Researcher: The target is the Na+-translocating membrane potential-generating system MpsC domain-containing protein from Bacillus sp. SJS: MLFFYRGDRMSKGEMEDIISRLITKWEKEYLGRGPLQVKTSILDHAVLVVLKGVLTPAEQKISETESGLLSVKKIRAELVESGADELKQIVSSATGMEIMSFHTDISTRTGERVMVFLMG

The starting binder is a nanobody, numbered sequentially rather than by an antibody scheme: QVQLQESGGGLVQAGGSLRLSCAASGSISGIFMMDWDRQAPGKQRELVATILNGGYTLYADSVKGRFTISRDNAKNTVYLQMNSLKPEDTAVYYCNAKVTRAYFDVDSYWGQGTQVTVSS

Here is the predicted structure of the unmutated complex.
């Protein structure tokens, strides 16, 4: 006699952890260096991801001047935006949300990145 | 419902190799991620390896370079090739599938587990 078991419903925290692990992997593979910490928060109409430790020591040093700061922000923005479709796919697959837009920025002073995925 | 059937476990000497298999059947549409986890006696279950539909893989630090996760889409089967086995790899190994059914409706399914015992 075969019993069919229902799957376990994943909690919001478990989905947040999956997204964090996948984005950590994506950052390492796509940008060549993984962040020190990734924290994901699933909100009613958005997913917020905060990444810490995203700058290299060289980028931190370059950012000490105004022109270097702008250059680091521009390069990092272009790299992440070029991968936006993959990032949206990771989040939509893990949550079932249709992600309509992706927004991100980096703080060169703290070495942190914020990613915001908005649903339609 | 999703059914997962693990196989390939057993007793092996340190330095040896095993290949685990996990065959998925049932309502497998929507599987976006498959994992191997393990649990040793008296310890918490831990992630060993992950593979996504896109082919991205993730490994626990303790198994990097020794274990390889792979997928045969034609057979709906995920494999874990375990090389250079150590006594600390002794555990029950569980296959897991994560399935997105709808908006924020993500289910997790587990297999029954297969014992791996590595003798010194």
């Amino acid at each position: 006699m075969l019993f069919f078991y229902r799957g376990d419903r994943m909690s919001k925290g478990e989905m947040e952890d999956i997204i964090s692990r996948l984005i950590t992997k994506w950052e390492k593979e796509y940008l060549g260096r993984g962040p020190l910490q990734v924290k994901t928060s699933i909100l009613d109409h958005a997913v917020l991801v905060v990444l810490k430790g995203v700058l290299t020591p060289a980028e931190q040093k370059i950012s000490e001047t105004e022109s270097g700061l702008l250059s680091v922000k521009k390069i990092r923005a272009e790299l992440v935006e070029s991968g936006a479709d993959e990032l949206k796919q990771i989040v939509s697959s893990a949550t079932g949300m249709e992600i309509m837009s992706f927004h991100t920025d980096i703080s060169t002073r703290t070495g942190e990145r914020v990613m915001v995925f908005l649903m339609g | 419902q999703v059914q997962l059937q693990e196989s390939g476990g057993g007793l092996v000497q340190a330095g040896g190799s095993l290949r685990l298999s996990c065959a998925a059947s049932g309502s497998i549409s929507g599987i976006f991620m498959m994992d191997w986890d393990r649990q040793a006696p008296g310890k918490q279950r831990e992630l060993v390896a992950t593979i996504l539909n896109g082919g991205y893989t993730l490994y626990a630090d303790s198994v990097k370079g020794r274990f390889t996760i792979s997928r045969d889409n034609a057979k709906n089967t995920v494999y874990l090739q375990m090389n250079s086995l150590k006594p600390e790899d002794t555990a029950v190994y569980y296959c897991n599938a994560k399935v997105t059914r709808a908006y924020f409706d993500v289910d997790s399914y587990w297999g029954q587990g297969t014992q791996v015992t590595v003798s010194s």

Where does it sit?

Modeller: CDR1 and CDR2 lie against target helices bearing Ile18, Leu22 and Ala94. CDR3 follows the target's loop from Arg6 to Met10 and reaches a hydrophobic patch around its Ile42 and Met97. All structures and binding changes here are computed, not measured.

Researcher: What does Lys98Arg in CDR3 do?

Modeller: Computed binding goes up sharply, and this mutant becomes the template. Lysine rests against target Met10 and Ile18; arginine keeps Met10 and forms a salt bridge with target Glu14. Its broad, charged tip probably reaches the acid better, though the pose also shifts.

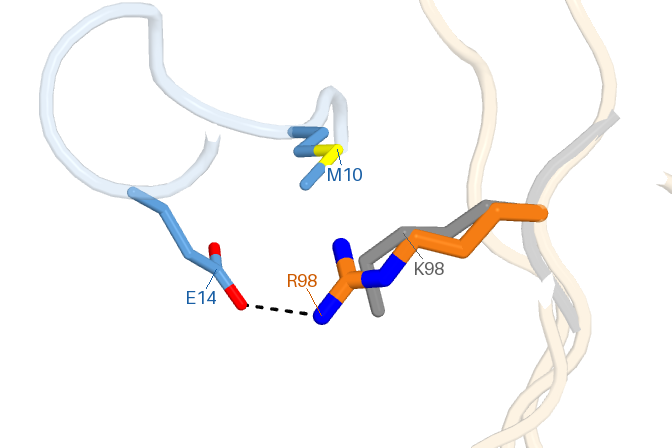
Lys98Arg near target Met10 and Glu14, with the old binder overlaid on the new pose, the old side chain gray, the new orange and target residues blue. Throughout, dashed lines are the polar contacts of just the one model drawn; only those that persist from model to model count as bonds in the text.

Researcher: And Leu58Lys in CDR2?

Modeller: It is predicted to bind far more weakly. Leucine covers target Ile18, Arg21 and Leu22. The mutant cannot be placed reliably, but a positive charge plausibly suits neither those hydrophobic residues nor the arginine.

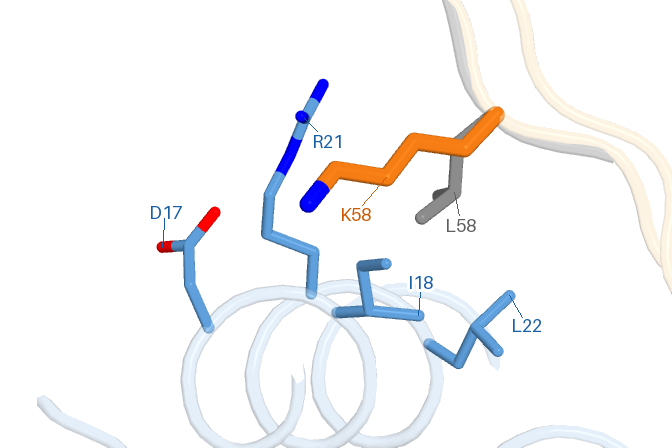
Leu58Lys overlaid on the earlier pose, beside target Ile18, Arg21 and Leu22.

Researcher: What about Leu52Phe in CDR2 with Tyr103Leu in CDR3?

Modeller: Computed binding is about level, so the template stays. Phenylalanine adds target Ile18 and Leu22 to the existing Ser93 and Ala94 contacts. Binder Leu103 keeps target His45 and Met97 but loses Asp44 and a hydrogen bond to the Gly120 backbone. The two effects cannot be separated here.

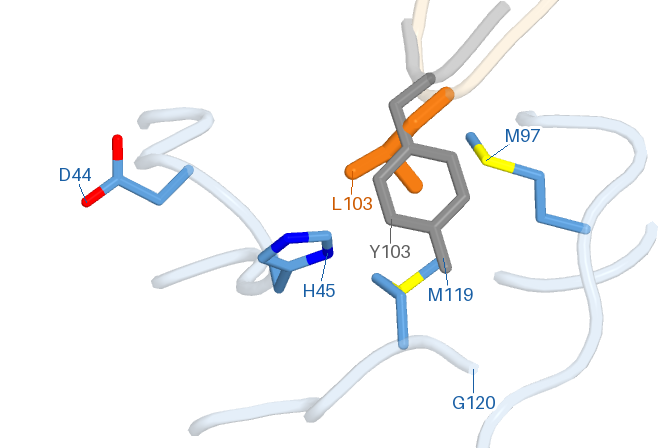
Tyr103Leu with target Asp44, His45, Met97 and Gly120.

Researcher: And Tyr103Phe alone?

Modeller: Predicted binding hardly moves, and the mutation is not kept. Removing the hydroxyl costs the bond to target Gly120, while the ring retains its packing and adds target Met119. That bond appears dispensable.

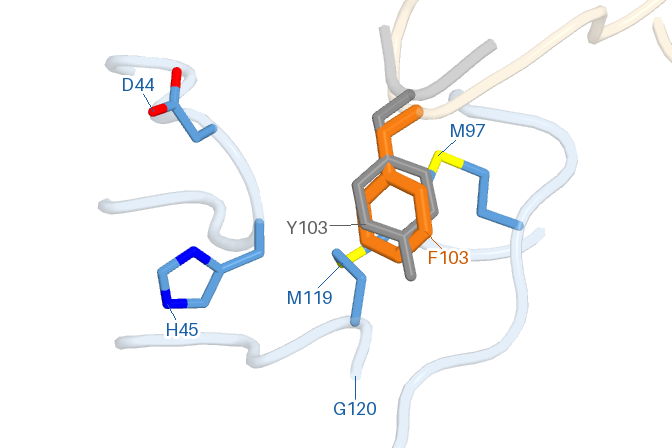
Tyr103Phe with target Asp44, His45, Met97, Met119 and Gly120.

Researcher: How about Thr100Arg with Tyr103Gly, both in CDR3?

Modeller: This mutant is predicted to bind more tightly, and both mutations enter the template. Threonine hydrogen-bonds to the target backbone at Thr95; arginine bonds at Gly96 instead and lies along Gly96 and Met97. Glycine gives up nearly all the tyrosine's contacts. The long arginine may compensate for the missing ring, but neither mutation can be credited alone.

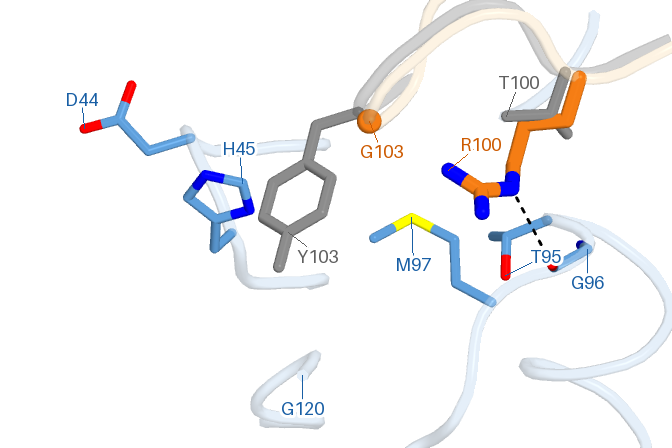
Thr100Arg and Tyr103Gly with target Asp44, His45, Thr95, Gly96 and Met97.

Researcher: What follows from Gly54Glu and Tyr59Gly in CDR2?

Modeller: Computed binding stays much the same, as does the template. Glutamate settles against target Ser93, and losing the tyrosine removes only a glancing contact with target Arg21. As the pose shifts, binder Arg100 gains hydrogen bonds while binder Phe32 loses packing, perhaps an even trade.

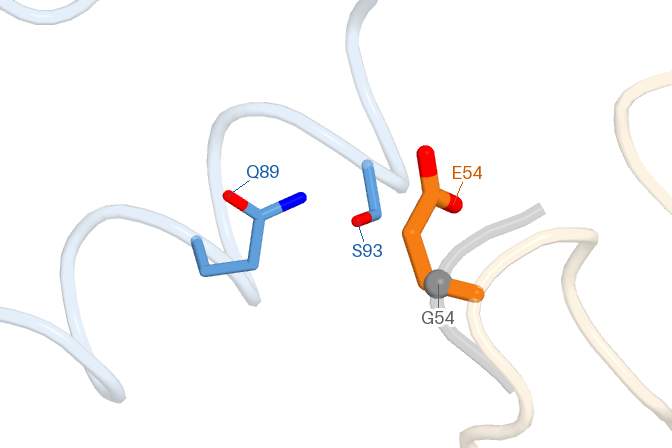
Gly54Glu beside target Gln89 and Ser93.

Researcher: And Ile28Thr in CDR1?

Modeller: Predicted binding is essentially unchanged, and the mutation is dropped. Neither side chain touches the target consistently, which probably explains it.

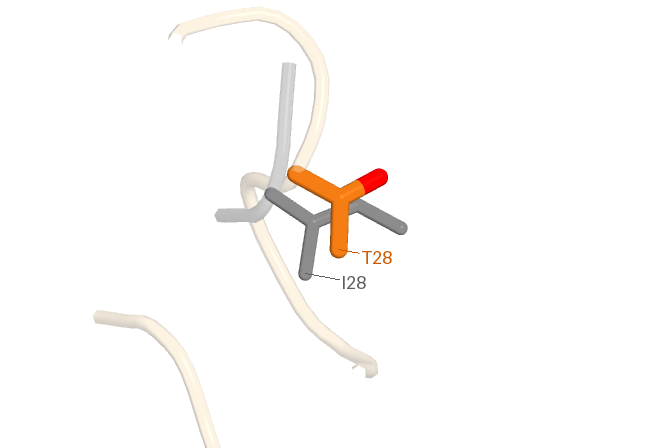
Ile28Thr, with no target residue near enough to draw.

Researcher: What about Leu58Trp in CDR2 with Asp107Gln in CDR3?

Modeller: Computed binding goes down steeply. Tryptophan keeps target Arg21 and Leu22 but trades Ile18 for Lys25, while neutral glutamine loses the aspartate's salt bridge to target Arg9. The bulky ring, the missing charge or both could be responsible.

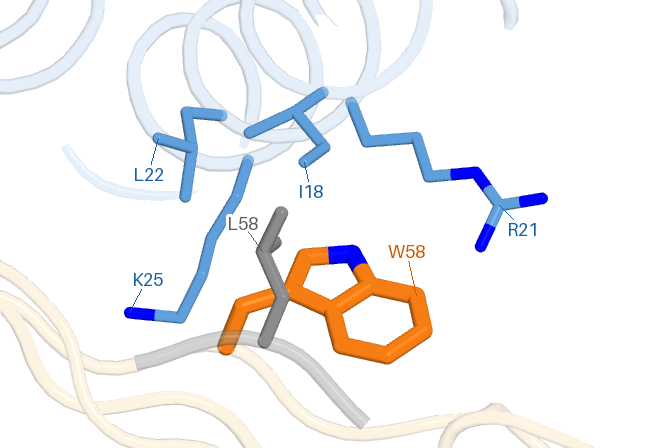
Leu58Trp against target Ile18, Arg21, Leu22 and Lys25.

Researcher: And Tyr56Glu in CDR2 with Ser108Leu in CDR3?

Modeller: The pair is predicted to bind more weakly. Tyrosine spans target Gln89, Ile90 and Ser93, whereas glutamate touches Leu22 and hydrogen-bonds to Ser93. Leucine loses the serine's hydrogen bonds with the target backbone at Asp8 and Met10. Both helix coverage and loop pairing seem to suffer.

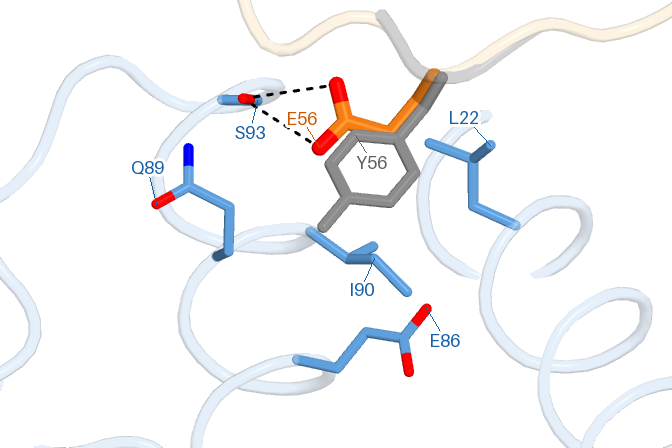
Tyr56Glu among target Leu22, Gln89, Ile90 and Ser93.

Researcher: What does Leu52Phe do by itself?

Modeller: Computed binding goes down. The ring again adds target Ile18 and Leu22, but binder Met33 again loses target Ala94, so the bulk may disturb a neighbour. The earlier pairing with Tyr103Leu is neutral, suggesting that the cost depends on the rest of the binder.

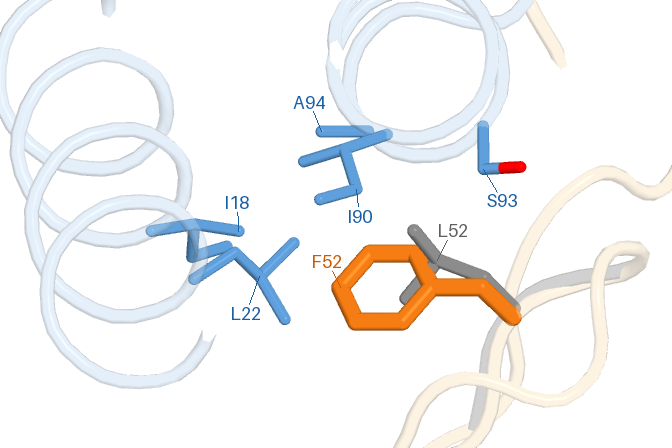
Leu52Phe among target Ile18, Leu22, Ser93 and Ala94.

Researcher: And Val106Met in CDR3?

Modeller: Weaker binding is predicted. Valine touches target Met10 and pairs with it backbone to backbone. Methionine also reaches target Met15, but that hydrogen bond disappears and the pose shifts. Beta-branched valine may better hold the extended backbone needed for pairing.

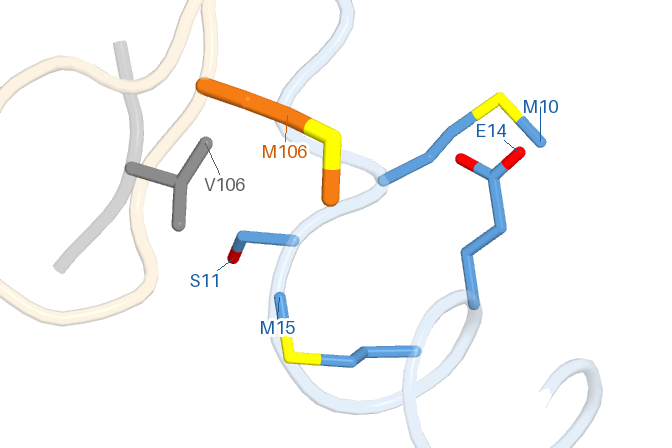
Val106Met near target Met10, Glu14 and Met15.

Researcher: What happens on reverting with Arg98Lys?

Modeller: Computed binding goes down. Lysine still touches target Met10, but the bridge to Glu14 is gone and the pose moves. Positive charge alone seems insufficient without arginine's reach and shape.

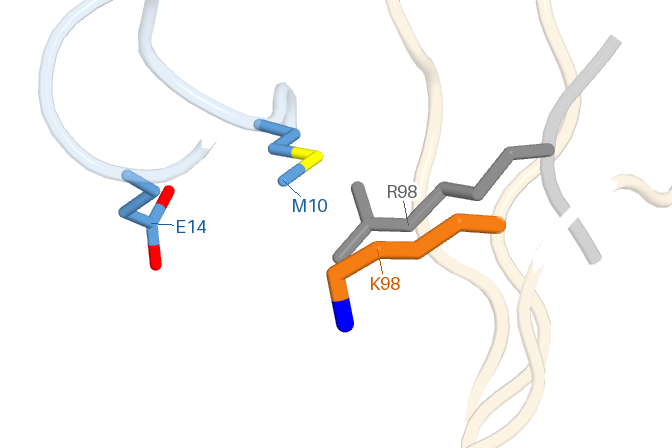
Arg98Lys beside target Met10 and Glu14.

Researcher: How about Tyr56Gly in CDR2 with Phe104Tyr in CDR3?

Modeller: This mutant is predicted to bind more weakly. Glycine abandons target Gln89, Ile90 and Ser93. Phenylalanine nestles among target Ile42, Val47, Thr95, Met97 and Met119; tyrosine, in a shifted pose, keeps only Ile42 and meets Lys12 and Met15. That greasy patch may reject a hydroxyl, though the glycine could also explain the loss.

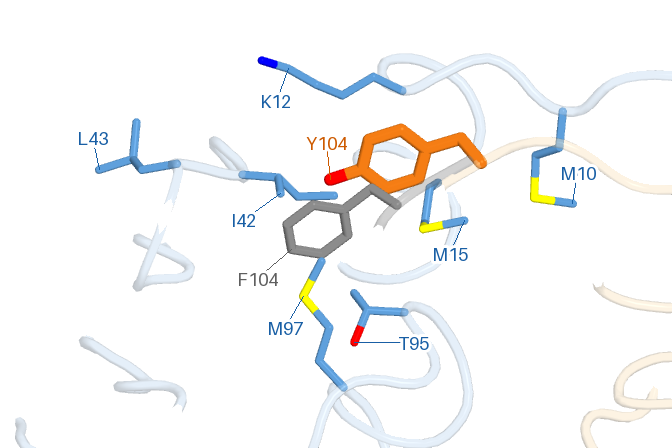
Phe104Tyr with target Lys12, Met15, Ile42, Thr95 and Met97.

Researcher: And Arg100Gln with Phe104Leu, both in CDR3?

Modeller: Here computed binding goes down. Glutamine preserves the bond to target Gly96 but loses Met97, and leucine touches only target Met15 and Thr95. Leucine may be too small for the phenylalanine's patch, although its effect is not isolated.

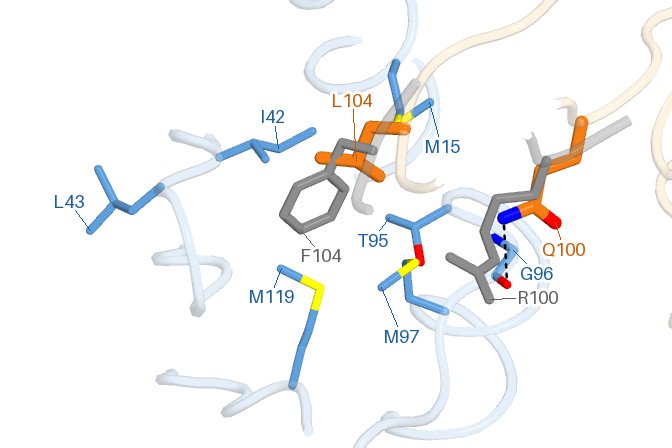
Arg100Gln and Phe104Leu with target Met15, Ile42, Thr95, Gly96 and Met97.

Researcher: What does Phe32Leu in CDR1 do?

Modeller: Computed binding goes up, making this the template. Phenylalanine touches target Ala94, Thr95 and Gly96, and leucine only Thr95. Binder Leu52 gains target Leu22, while binder Arg100 loses its bond to target Gly96 and its Met97 contact. A smaller residue may fit more easily, but the contacts do not clearly explain the gain.

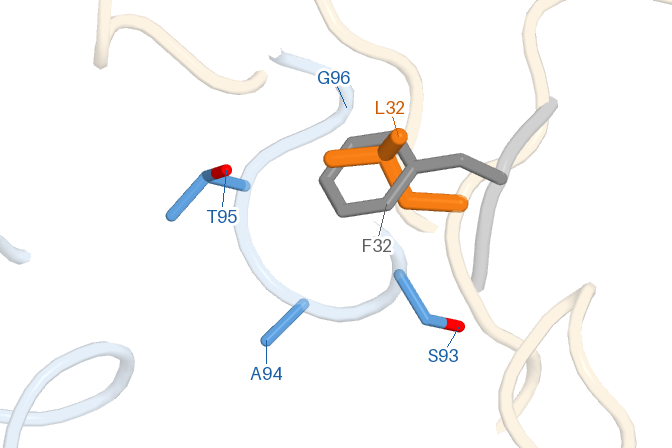
Phe32Leu beside target Ala94, Thr95 and Gly96.

Researcher: And Leu52Glu with Tyr56Phe in CDR2?

Modeller: Much weaker binding is predicted, with no dependable pose. In the template, both residues touch target Leu22 and Ser93. Burying a charge there is plausibly costlier than removing a hydroxyl, but the mutations come together.

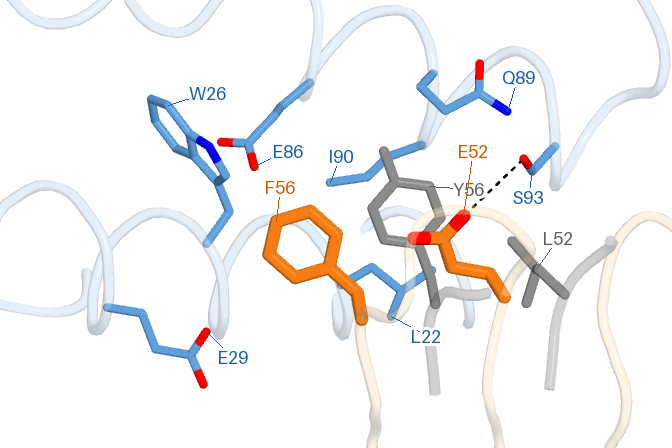
Leu52Glu and Tyr56Phe with target Leu22, Gln89, Ile90 and Ser93.

Researcher: What about Arg98Glu?

Modeller: Computed binding goes down a long way, and the binder's placement becomes uncertain. Although the arginine sits near the like-charged target Arg6, it bridges to Glu14. Glutamate would forfeit that bridge and probably repel the acid.

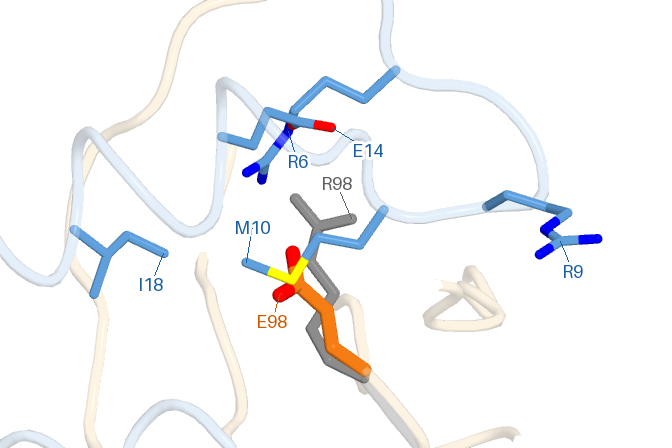
Arg98Glu overlaid on the earlier pose, near target Arg6, Met10 and Glu14.

Researcher: And Arg98Ala with Arg100Leu?

Modeller: This mutant is predicted to bind far more weakly. The arginines' contacts with target Met10, Glu14 and Gly96 vanish. In a different pose, alanine merely grazes target Leu43 and Leu48, and leucine target Glu112. The pair apparently removes anchoring that positions CDR3.

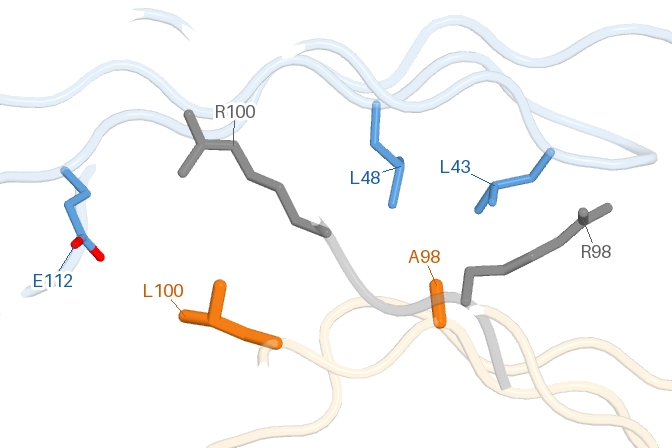
Arg98Ala and Arg100Leu near target Leu43, Leu48 and Glu112, with the old binder overlaid on the new pose.

Researcher: Which design comes out best overall?

Modeller: The one carrying Phe32Leu, Lys98Arg, Thr100Arg and Tyr103Gly, predicted to bind far more tightly than the start, with a confidently modelled interface: QVQLQESGGGLVQAGGSLRLSCAASGSISGILMMDWDRQAPGKQRELVATILNGGYTLYADSVKGRFTISRDNAKNTVYLQMNSLKPEDTAVYYCNARVRRAGFDVDSYWGQGTQVTVSS

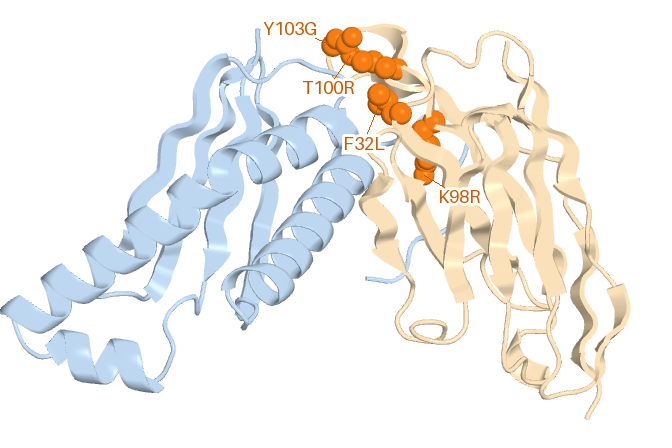
The final complex, with the target pale blue, the binder pale orange and side chains differing from the start as orange spheres.

Researcher: So what does this target want from a binder?

Modeller: The predictions most clearly favor arginine at binder position 98, bridging to target Glu14. Against the helices they favor medium-sized hydrophobic side chains, namely leucines at binder positions 32, 52 and 58. Binder Val106 and Ser108 pair with the backbone of the target's N-terminal loop, where binder Asp35 and Asp37 also bridge to target Arg6.

On evidence from double mutants only, they favor binder Phe104 in the hydrophobic patch, Tyr56 over target Ile90, and the binder combination of Arg100 with Gly103. Binder positions 28 and 103 appear tolerant.

They disfavor replacing binder Arg98, putting charge on the helix-facing leucine positions, and adding bulk that gains contacts at the expense of a neighbour's packing or a backbone hydrogen bond.